# Antibody Fv against DNA polymerase subunit beta

The target is DNA polymerase subunit beta from unclassified Eubacteriales, possibly one domain of it.

Target sequence: MKEITPEIQQMLEELKEEVLKIAGSDVKKIILFGSYARGDYEEESDIDVMILVGSDNSKKYDNEIVDTQTDLCIKYGKVVMPLFYSYQYYKEKENSMPLYINVKNEGVTVYDAA

Starting binder, with H: for the heavy chain, L: for the light chain and each chain numbered sequentially: VH: QVQLQESGPGLVKPSETLSLTCTVSGGSIDSGGVLLGWIRQPPGKGLEWIGSIFPEGGSSYNPSLKSRVTISVDTSKNQFSLKMNSMTAADTAVYYCARGDFGGGRKSSSGGGRLQPYWGQGTLVTVSS VL: QSALTQPPSVSGAPGQRVAISCTGSSADIFTFYGVHWYQQLPRTAPKLLIYGNDKRTSGVPDRFSGSQSGTSASLVITGLQPEDEADYFCQSRDYGTRRRVFGTGTKVTVL

Here is the predicted structure of the unmutated complex.
């Protein structure tokens, strides 16, 4: 299984720093998921990152991340997919929704407020 | 091969709303990692970014224009659009639509760049009474 | 204020070297996100030449190079050719305001 390169680890750290500037204490958890978390990624694979926030309306951050997402994609030459979801809804559905089951089972924690 | 074409009126009256459409051919706009945008250039002057949108995500706008600009996506027509309210003579410019494909060839042609940029030919919009 | 400042024009004979500066008001403009350079031939859409300070897009000759240090970035054209006559714009993102900013533009004339 492929390990995460130092370059990708640096990108995830930069993403974390920017997300915390955007959403502050509303950020509960940041989780790498998908092929990069499993270690079966290919060169063209998306880097999927779930950002769990306390606010019920997680969509309010969709516009705030666009510039960060764009800059990271250009800087690292990879497709970064930062996705905002409700922390409470994730906790409610983590054993029933296929996406959340996969994130729970295979995700790599990048940040945890607790 | 991805191509972009602007369409819309070339003449707009002051205080009215500009509506432009960009039609994309040769590549889907709702694939992941596609950024869509609008840029303008007043005659004889420099470029000004208007805004950008990820079809599956959010939008970002130039703060000086944000109160009167909306970019929207119609994936069923493979189109995206610009609406700009309250046009004035200062808004006379060539308007370009643009598309950036990110990543190492996922939805873009192979090449050396992480960003594969595509631009429309531009359309002149004149604001005149 | 906040703009990226470029000289309005530079010129050189074929085969010579020209350099175009792009100066910001603070280093925050040029942090992680880098400086991009566009070439615009008359009555055409801009073309991205250099991204991320120094990376050429596909098909751009190696006589075009970019660099960045402090509050300044530079596009250098060596072996100047007649087809290089165009307007050149730098672009970056102001980290503090998150605004994408284009430079004032430089007309390159080939003598």
């Amino acid at each position: 299984m492929k390990e995460i390169t130092p370059e990708i680890q640096q990108m995830l750290e930069e993403l974390k720093e920017e997300v915390l500037k955007i959403a502050g204490s509303d950020v509960k958890k940041i989780i790498l998921f998908g092929s990069y978390a499993r270690g079966d990624y290919e060169e063209e694979s998306d880097i999927d990152v779930m950002i769990l926030v306390g606010s019920d309306n997680s969509k309010k951050y969709d516009n705030e991340i666009v510039d960060t997402q764009t800059d990271l994609c250009i800087k690292y030459g990879k497709v970064v997919m930062p996705l905002f979801y409700s922390y409470q809804y994730y906790k409610e559905k983590e054993n029933s929704m296929p996406l959340y089951i996969n994130v729970k089972n295979e995700g790599v924690t990048v940040y945890d407020a607790a | 091969q991805v191509q972009l074409q602007e369409s819309g009126p070339g003449l707009v009256k002051p205080s009215e709303t500009l509506s432009l459409t960009c039609t994309v051919s040769g590549g889907s706009i709702d694939s992941g990692g596609v950024l869509l945008g609008w840029i303008r250039q007043p005659p004889g002057k420099g470029l000004e970014w208007i805004g950008s949108i990820f079809p599956e995500g959010g939008s970002s706008y130039n703060p000086s224009l944000k109160s009167r600009v909306t970019i929207s996506v119609d994936t069923s027509k493979n189109q995206f659009s610009l609406k700009m309210n309250s046009m004035t003579a200062a808004d006379t410019a060539v308007y370009y639509c643009a598309r950036g494909d990110f990543g190492g060839g996922r939805k873009s042609s192979s090449g050396g760049g992480r960003l594969q940029p595509y631009w429309g030919q531009g359309t002149l919009v004149t604001v005149s009474s | 204020q906040s703009a990226l400042t470029q000289p309005p024009s530079v010129s050189g004979a074929p085969g010579q070297r020209v350099a175009i500066s792009c100066t910001g008001s603070s280093a925050d403009i040029f942090t992680f996100y880098g400086v991009h350079w566009y070439q615009q031939l008359p009555r055409t859409a801009p073309k991205l030449l250099i991204y991320g300070n120094d990376k050429r897009t596909s098909g751009v000759p190696d006589r075009f190079s970019g660099s960045q240090s402090g509050t300044s970035a530079s596009l250098v054209i060596t072996g100047l050719q007649p087809e290089d006559e165009a307007d050149y714009f730098c672009q970056s993102r102001d980290y503090g305001t998150r605004r994408r900013v284009f430079g004032t533009g430089t007309k390159v004339t080939v003598l």

Everything below is computational: the structures are modelled, and each outcome was decided by an interface score from a structure prediction model, not by an assay.

## CDR-H3 and CDR-L1

The first mutant carried H:G103P. H:Gly103 sat in CDR-H3, where it made only slight contact with target Gly77 and Val79. Predicted binding of the target after H:G103P deteriorated, so the baseline kept glycine. The model could not place H:Pro103 reliably against the target. A likely reason is that proline is much more rigid than glycine and restricted the shape of the loop.

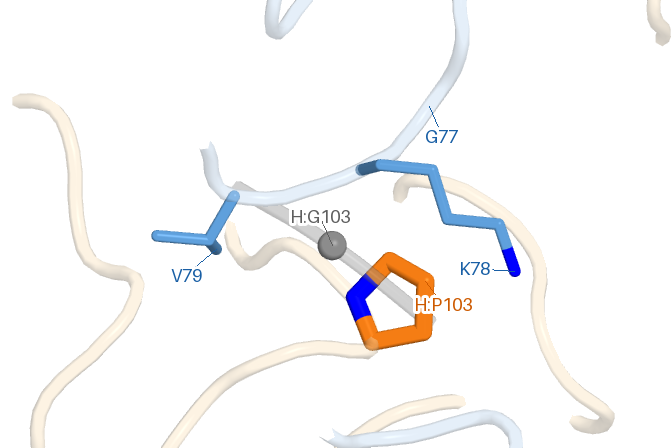
H:G103P near target Gly77, Lys78 and Val79, with the old side chain in gray, the new one in orange and the target's residues in blue. Only one of the repeated predictions is pictured each time, with dashes for its possible hydrogen bonds; a bond that most other predictions lack is treated as absent in the text.

The next mutant carried L:H36W. L:His36, in CDR-L1, lightly touched target Ile74 on a helix. When L:H36W was introduced into the baseline, predicted binding held steady, and the histidine stayed. L:Trp36 made firmer contact with Ile74, as a large aromatic ring can against a greasy side chain. That extra contact apparently added little overall.

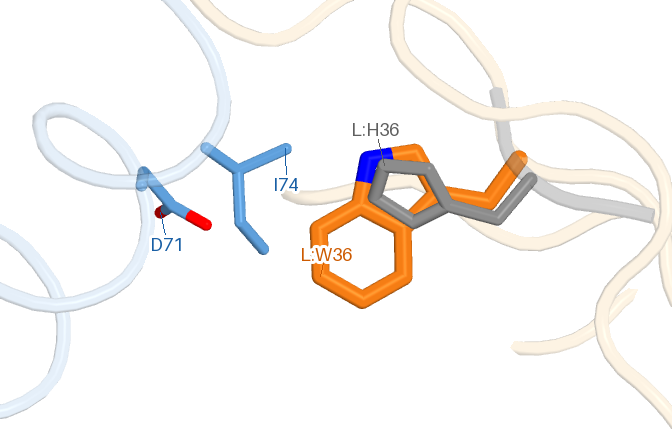
L:H36W beside target Asp71 and Ile74.

## CDR-H2 and CDR-H1

H:S59A changed a CDR-H2 residue whose backbone, not its side chain, hydrogen-bonded to target Asn63. In the predictions, H:S59A appeared to boost binding, and alanine joined the baseline. The backbone hydrogen bond to Asn63 remained, which suggests that the serine hydroxyl was not needed for it. Elsewhere, H:Arg114 came into contact with target Glu43. These contacts do not clearly explain the gain, since the main one at position 59 was unchanged.

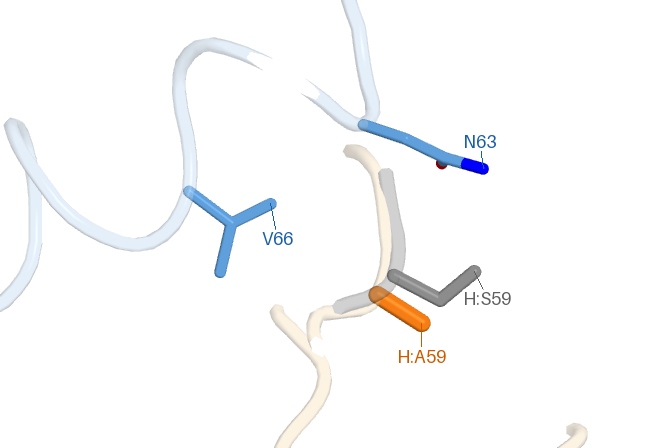
H:S59A near target Asn63 and Val66.

H:G32R put a long, positively charged side chain into CDR-H1, where H:Gly32 had made no lasting contact with the target. Predicted binding of the target after H:G32R improved by a large margin, and arginine was carried forward. H:Arg32 packed against target Asp46 and Met81 and formed salt bridges with Asp46 and Asp48. H:Phe102 gained contact with target Thr70, while H:Phe54 lost its contact there and H:Arg114 let go of Glu43. The likeliest reason for the gain is charge: an arginine now faced two aspartates that glycine could not engage.

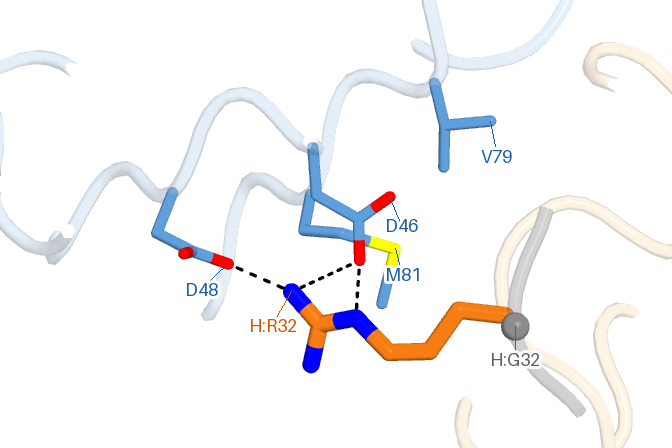
H:G32R among target Asp46, Asp48, Val79 and Met81.

## CDR-L2 and CDR-H1

L:K55L replaced a CDR-L2 lysine that only grazed target Lys75, a residue of the same charge. When L:K55L was introduced into the baseline, predicted binding stayed about level, and the lysine was retained. L:Leu55 had no lasting contact with the target. Elsewhere, H:Arg114 formed a salt bridge with target Glu43 but also came near the like-charged Lys78, and L:Phe32 exchanged contact with Glu14 for contact with Asp71. Position 55 probably lay too far out at the edge for its side chain to matter much.

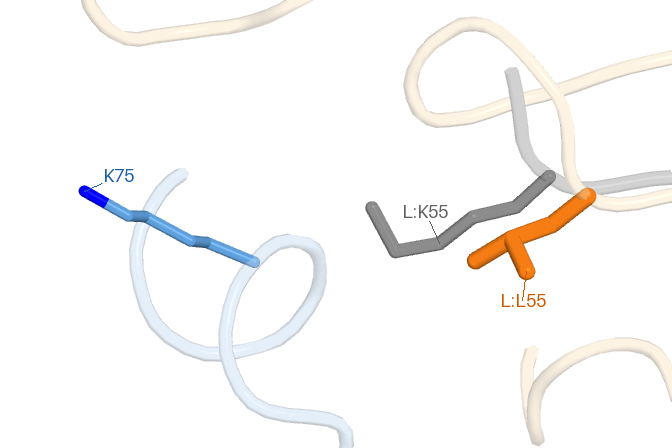
L:K55L near target Lys75.

H:G33V added a branched, greasy side chain to CDR-H1, beside the new arginine. H:Gly33 had lightly touched target Val79 and Met81. In the predictions, H:G33V appeared to compromise binding severely, and the baseline kept glycine. H:Val33 did pack against Val79, a chemically sensible pairing, and H:Arg114 regained a salt bridge with Glu43 while approaching Lys78. The added contact did not pay for the change; perhaps there was too little room for a larger residue here.

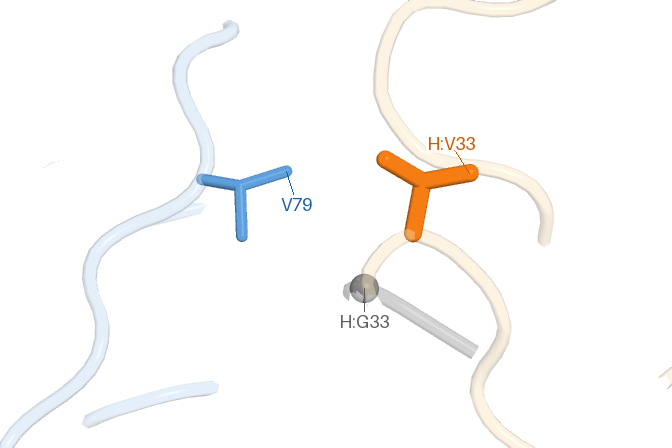
H:G33V against target Val79.

H:R32Y tested the arginine in the baseline, which packed against target Asp46 and Met81 and held salt bridges to Asp46 and Asp48. Predicted binding of the target after H:R32Y deteriorated sharply, so arginine stayed. H:Tyr32 still packed against Asp46 and Met81, but both salt bridges were gone, as was the contact between H:Phe102 and Thr70. Because the packing survived, the lost positive charge is the likely cause.

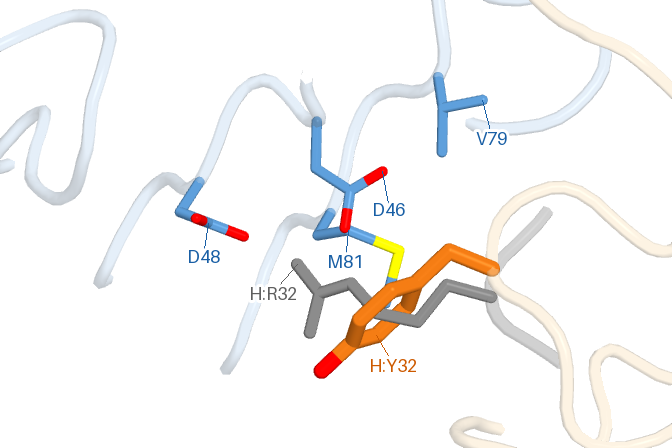
H:R32Y among target Asp46, Asp48, Val79 and Met81.

H:L35F altered the CDR-H1 leucine that packed against target Thr70. When H:L35F was introduced into the baseline, predicted binding declined steeply, and leucine was kept. H:Phe35 still packed against Thr70, H:Phe54 also reached Thr70, and L:Arg93 packed against Asp71. Nothing in these contacts accounts for so large a loss. The bulkier, flat ring may simply have fitted less well than leucine.

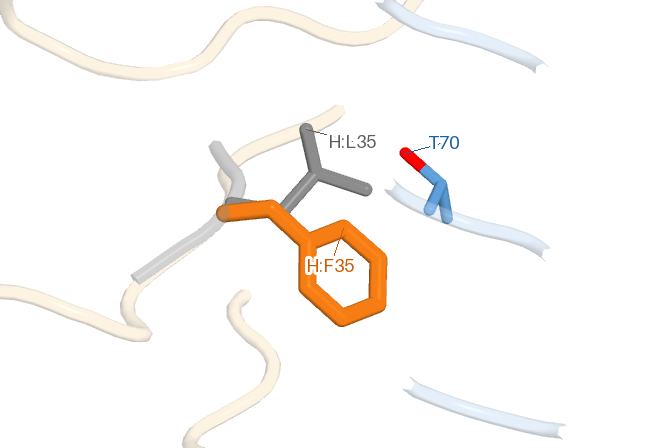
H:L35F beside target Thr70.

## CDR-H3 and CDR-H2

H:G112N placed a polar side chain in CDR-H3, where H:Gly112 had brushed target Gly77. In the predictions, H:G112N appeared neutral, and the baseline was unchanged. H:Asn112 made no lasting contact with the target. The original touch was slight, so losing it probably cost little.

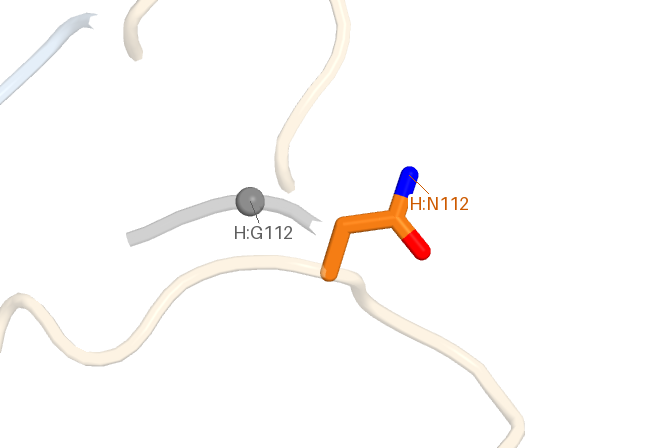
H:G112N, with the old binder laid onto the new pose and no target residue close enough to be drawn.

H:G58I turned to CDR-H2, where H:Gly58 ran close to target Asp62, Asn63 and Val66 with only light contact. Predicted binding of the target after H:G58I deteriorated greatly, so glycine stayed. H:Ile58 packed against Asp62 and Val66, but the whole pose shifted. H:Arg32 lost its salt bridge with Asp48 and its packing on Met81, and H:Leu35 moved from Thr70 to Ile74. The bulky side chain probably pushed the binder out of its earlier position.

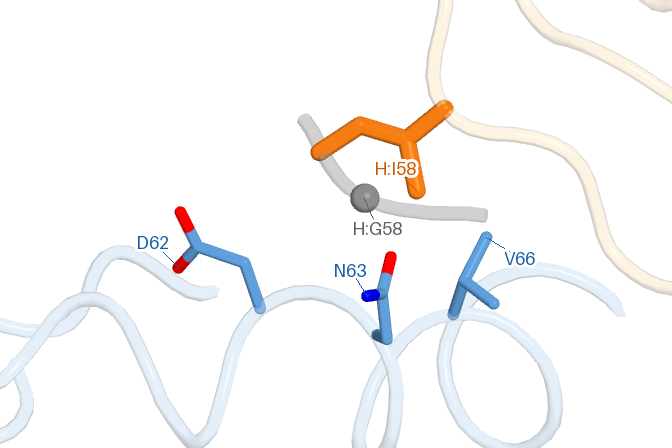
H:G58I near target Asp62, Asn63 and Val66.

H:G58A tried the smallest possible side chain at the same glycine, with its same light contacts to Asp62, Asn63 and Val66. When H:G58A was introduced into the baseline, predicted binding again fell far, and glycine was retained. H:Ala58 kept those light contacts, while H:Phe102 lost Thr70. The contacts alone do not explain the size of the drop, but even one added methyl group seemed to be too much here.

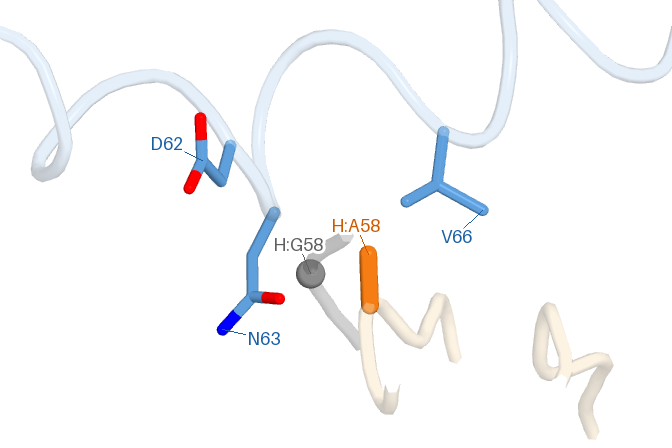
H:G58A near target Asp62, Asn63 and Val66.

## CDR-L1 and CDR-H2

L:G34L put a greasy side chain into CDR-L1, where L:Gly34 had no lasting contact with the target. In the predictions, L:G34L appeared to boost binding, and leucine joined the baseline. L:Leu34 packed against target Asp71, Ile74 and Lys75, and L:Arg99 formed a salt bridge with Glu64. In exchange, H:Phe102 lost Thr70, L:Phe32 lost Glu14 and L:Tyr33 lost Asp71. Leucine probably helped by covering greasy surface around Ile74 that glycine left open.

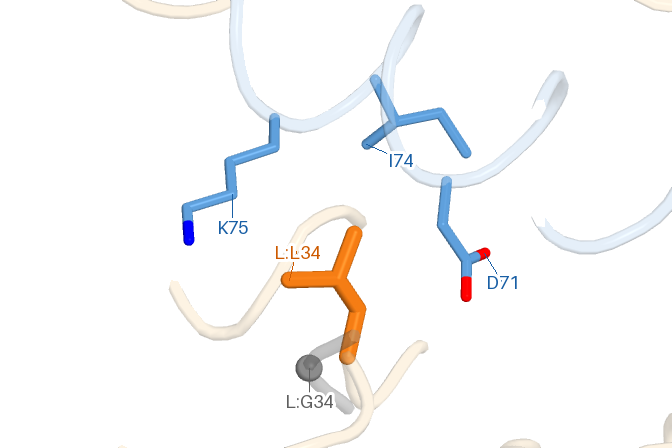
L:G34L against target Asp71, Ile74 and Lys75.

H:A59S restored the starting serine at a position where the alanine's backbone hydrogen-bonded to target Asn63. Predicted binding of the target after H:A59S remained comparable, and alanine was kept. The backbone hydrogen bond was again unchanged. Any advantage of alanine over serine therefore seemed to depend on the rest of the binder, and the side chain probably mattered little in this one.

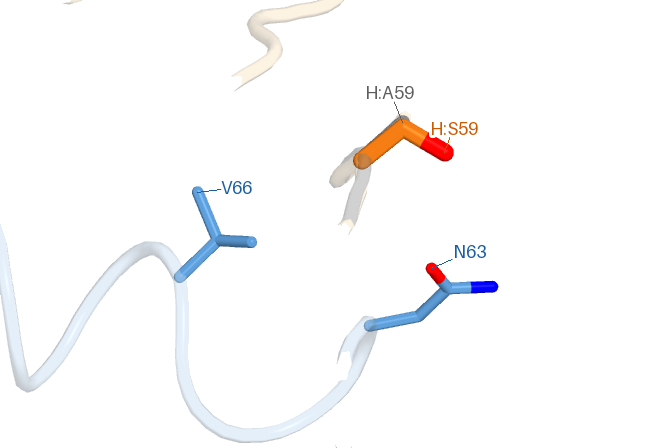
H:A59S near target Asn63 and Val66.

H:S60F replaced a small CDR-H2 serine that packed against target Val66 and hydrogen-bonded to Asp67. When H:S60F was introduced into the baseline, predicted binding declined drastically, and serine stayed. The model gave no dependable placement for H:Phe60. Phenylalanine is much larger and its side chain cannot hydrogen-bond to Asp67, so both size and lost polarity may have counted against it.

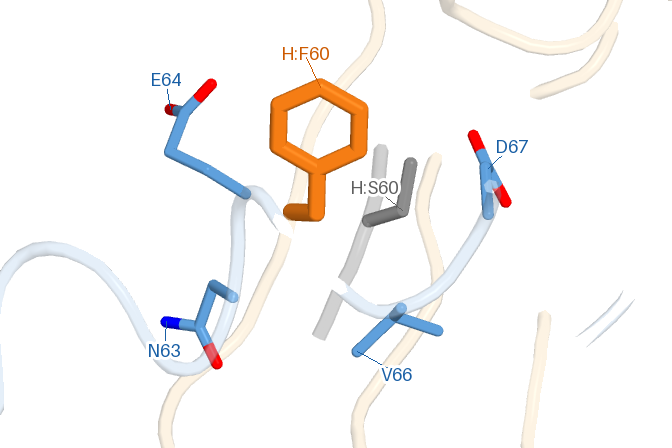
H:S60F among target Asn63, Glu64, Val66 and Asp67.

The best design overall carried H:S59A, H:G32R and L:G34L, and its predicted binding was far better than the starting binder's.

Final binder: VH: QVQLQESGPGLVKPSETLSLTCTVSGGSIDSRGVLLGWIRQPPGKGLEWIGSIFPEGGASYNPSLKSRVTISVDTSKNQFSLKMNSMTAADTAVYYCARGDFGGGRKSSSGGGRLQPYWGQGTLVTVSS VL: QSALTQPPSVSGAPGQRVAISCTGSSADIFTFYLVHWYQQLPRTAPKLLIYGNDKRTSGVPDRFSGSQSGTSASLVITGLQPEDEADYFCQSRDYGTRRRVFGTGTKVTVL

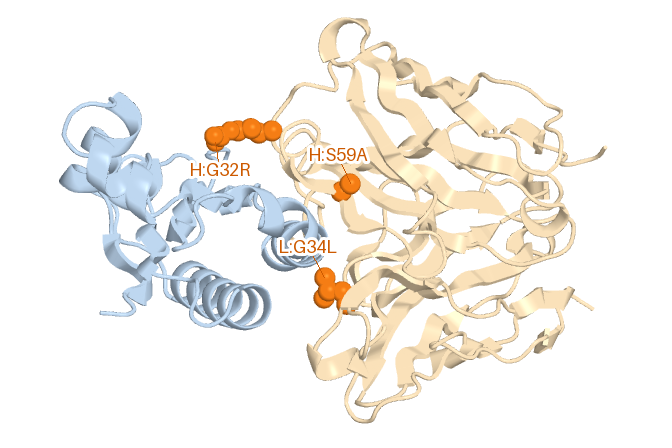
The whole final complex, with the target in pale blue, the binder in pale orange and the side chains that differ from the start as orange spheres.

## What this target wants from a binder

The predictions favor positive charge facing the target's acidic patches. The clearest case is H:32, where arginine reached Asp46 and Asp48 and tyrosine, which kept the packing but not the charge, fared far worse. In the final model, L:Arg93, L:Arg98, L:Arg99 and L:Arg100 paired with Asp67, Asp71, Glu18 and Glu64, while H:Lys107 and H:Arg114 met Glu43 and Glu44. None of these six was varied, so their importance is inferred from contacts alone. Nearby Lys21, Lys75 and Lys78 are a reason to aim such charges carefully.

Greasy side chains appear to suit the surface around Ile74. Leucine was favored over glycine at L:34, though other contacts shifted with it. At H:35, leucine was strongly favored over phenylalanine.

CDR-H2 lies close to the target and seems to want small residues: glycine at H:58, where both alanine and isoleucine did badly, and serine rather than phenylalanine at H:60. At H:59, alanine and serine both kept the backbone hydrogen bond to Asn63, and the preference between them is uncertain. Glycine was also favored over valine at H:33 and over proline at H:103.

The single changes tried at L:36, L:55 and H:112 made little predicted difference. The main things to avoid are added bulk at the tight heavy-chain positions and the loss of positive charge opposite Asp46 and Asp48. A new contact was no guarantee of a gain, as H:G33V and H:G58I showed.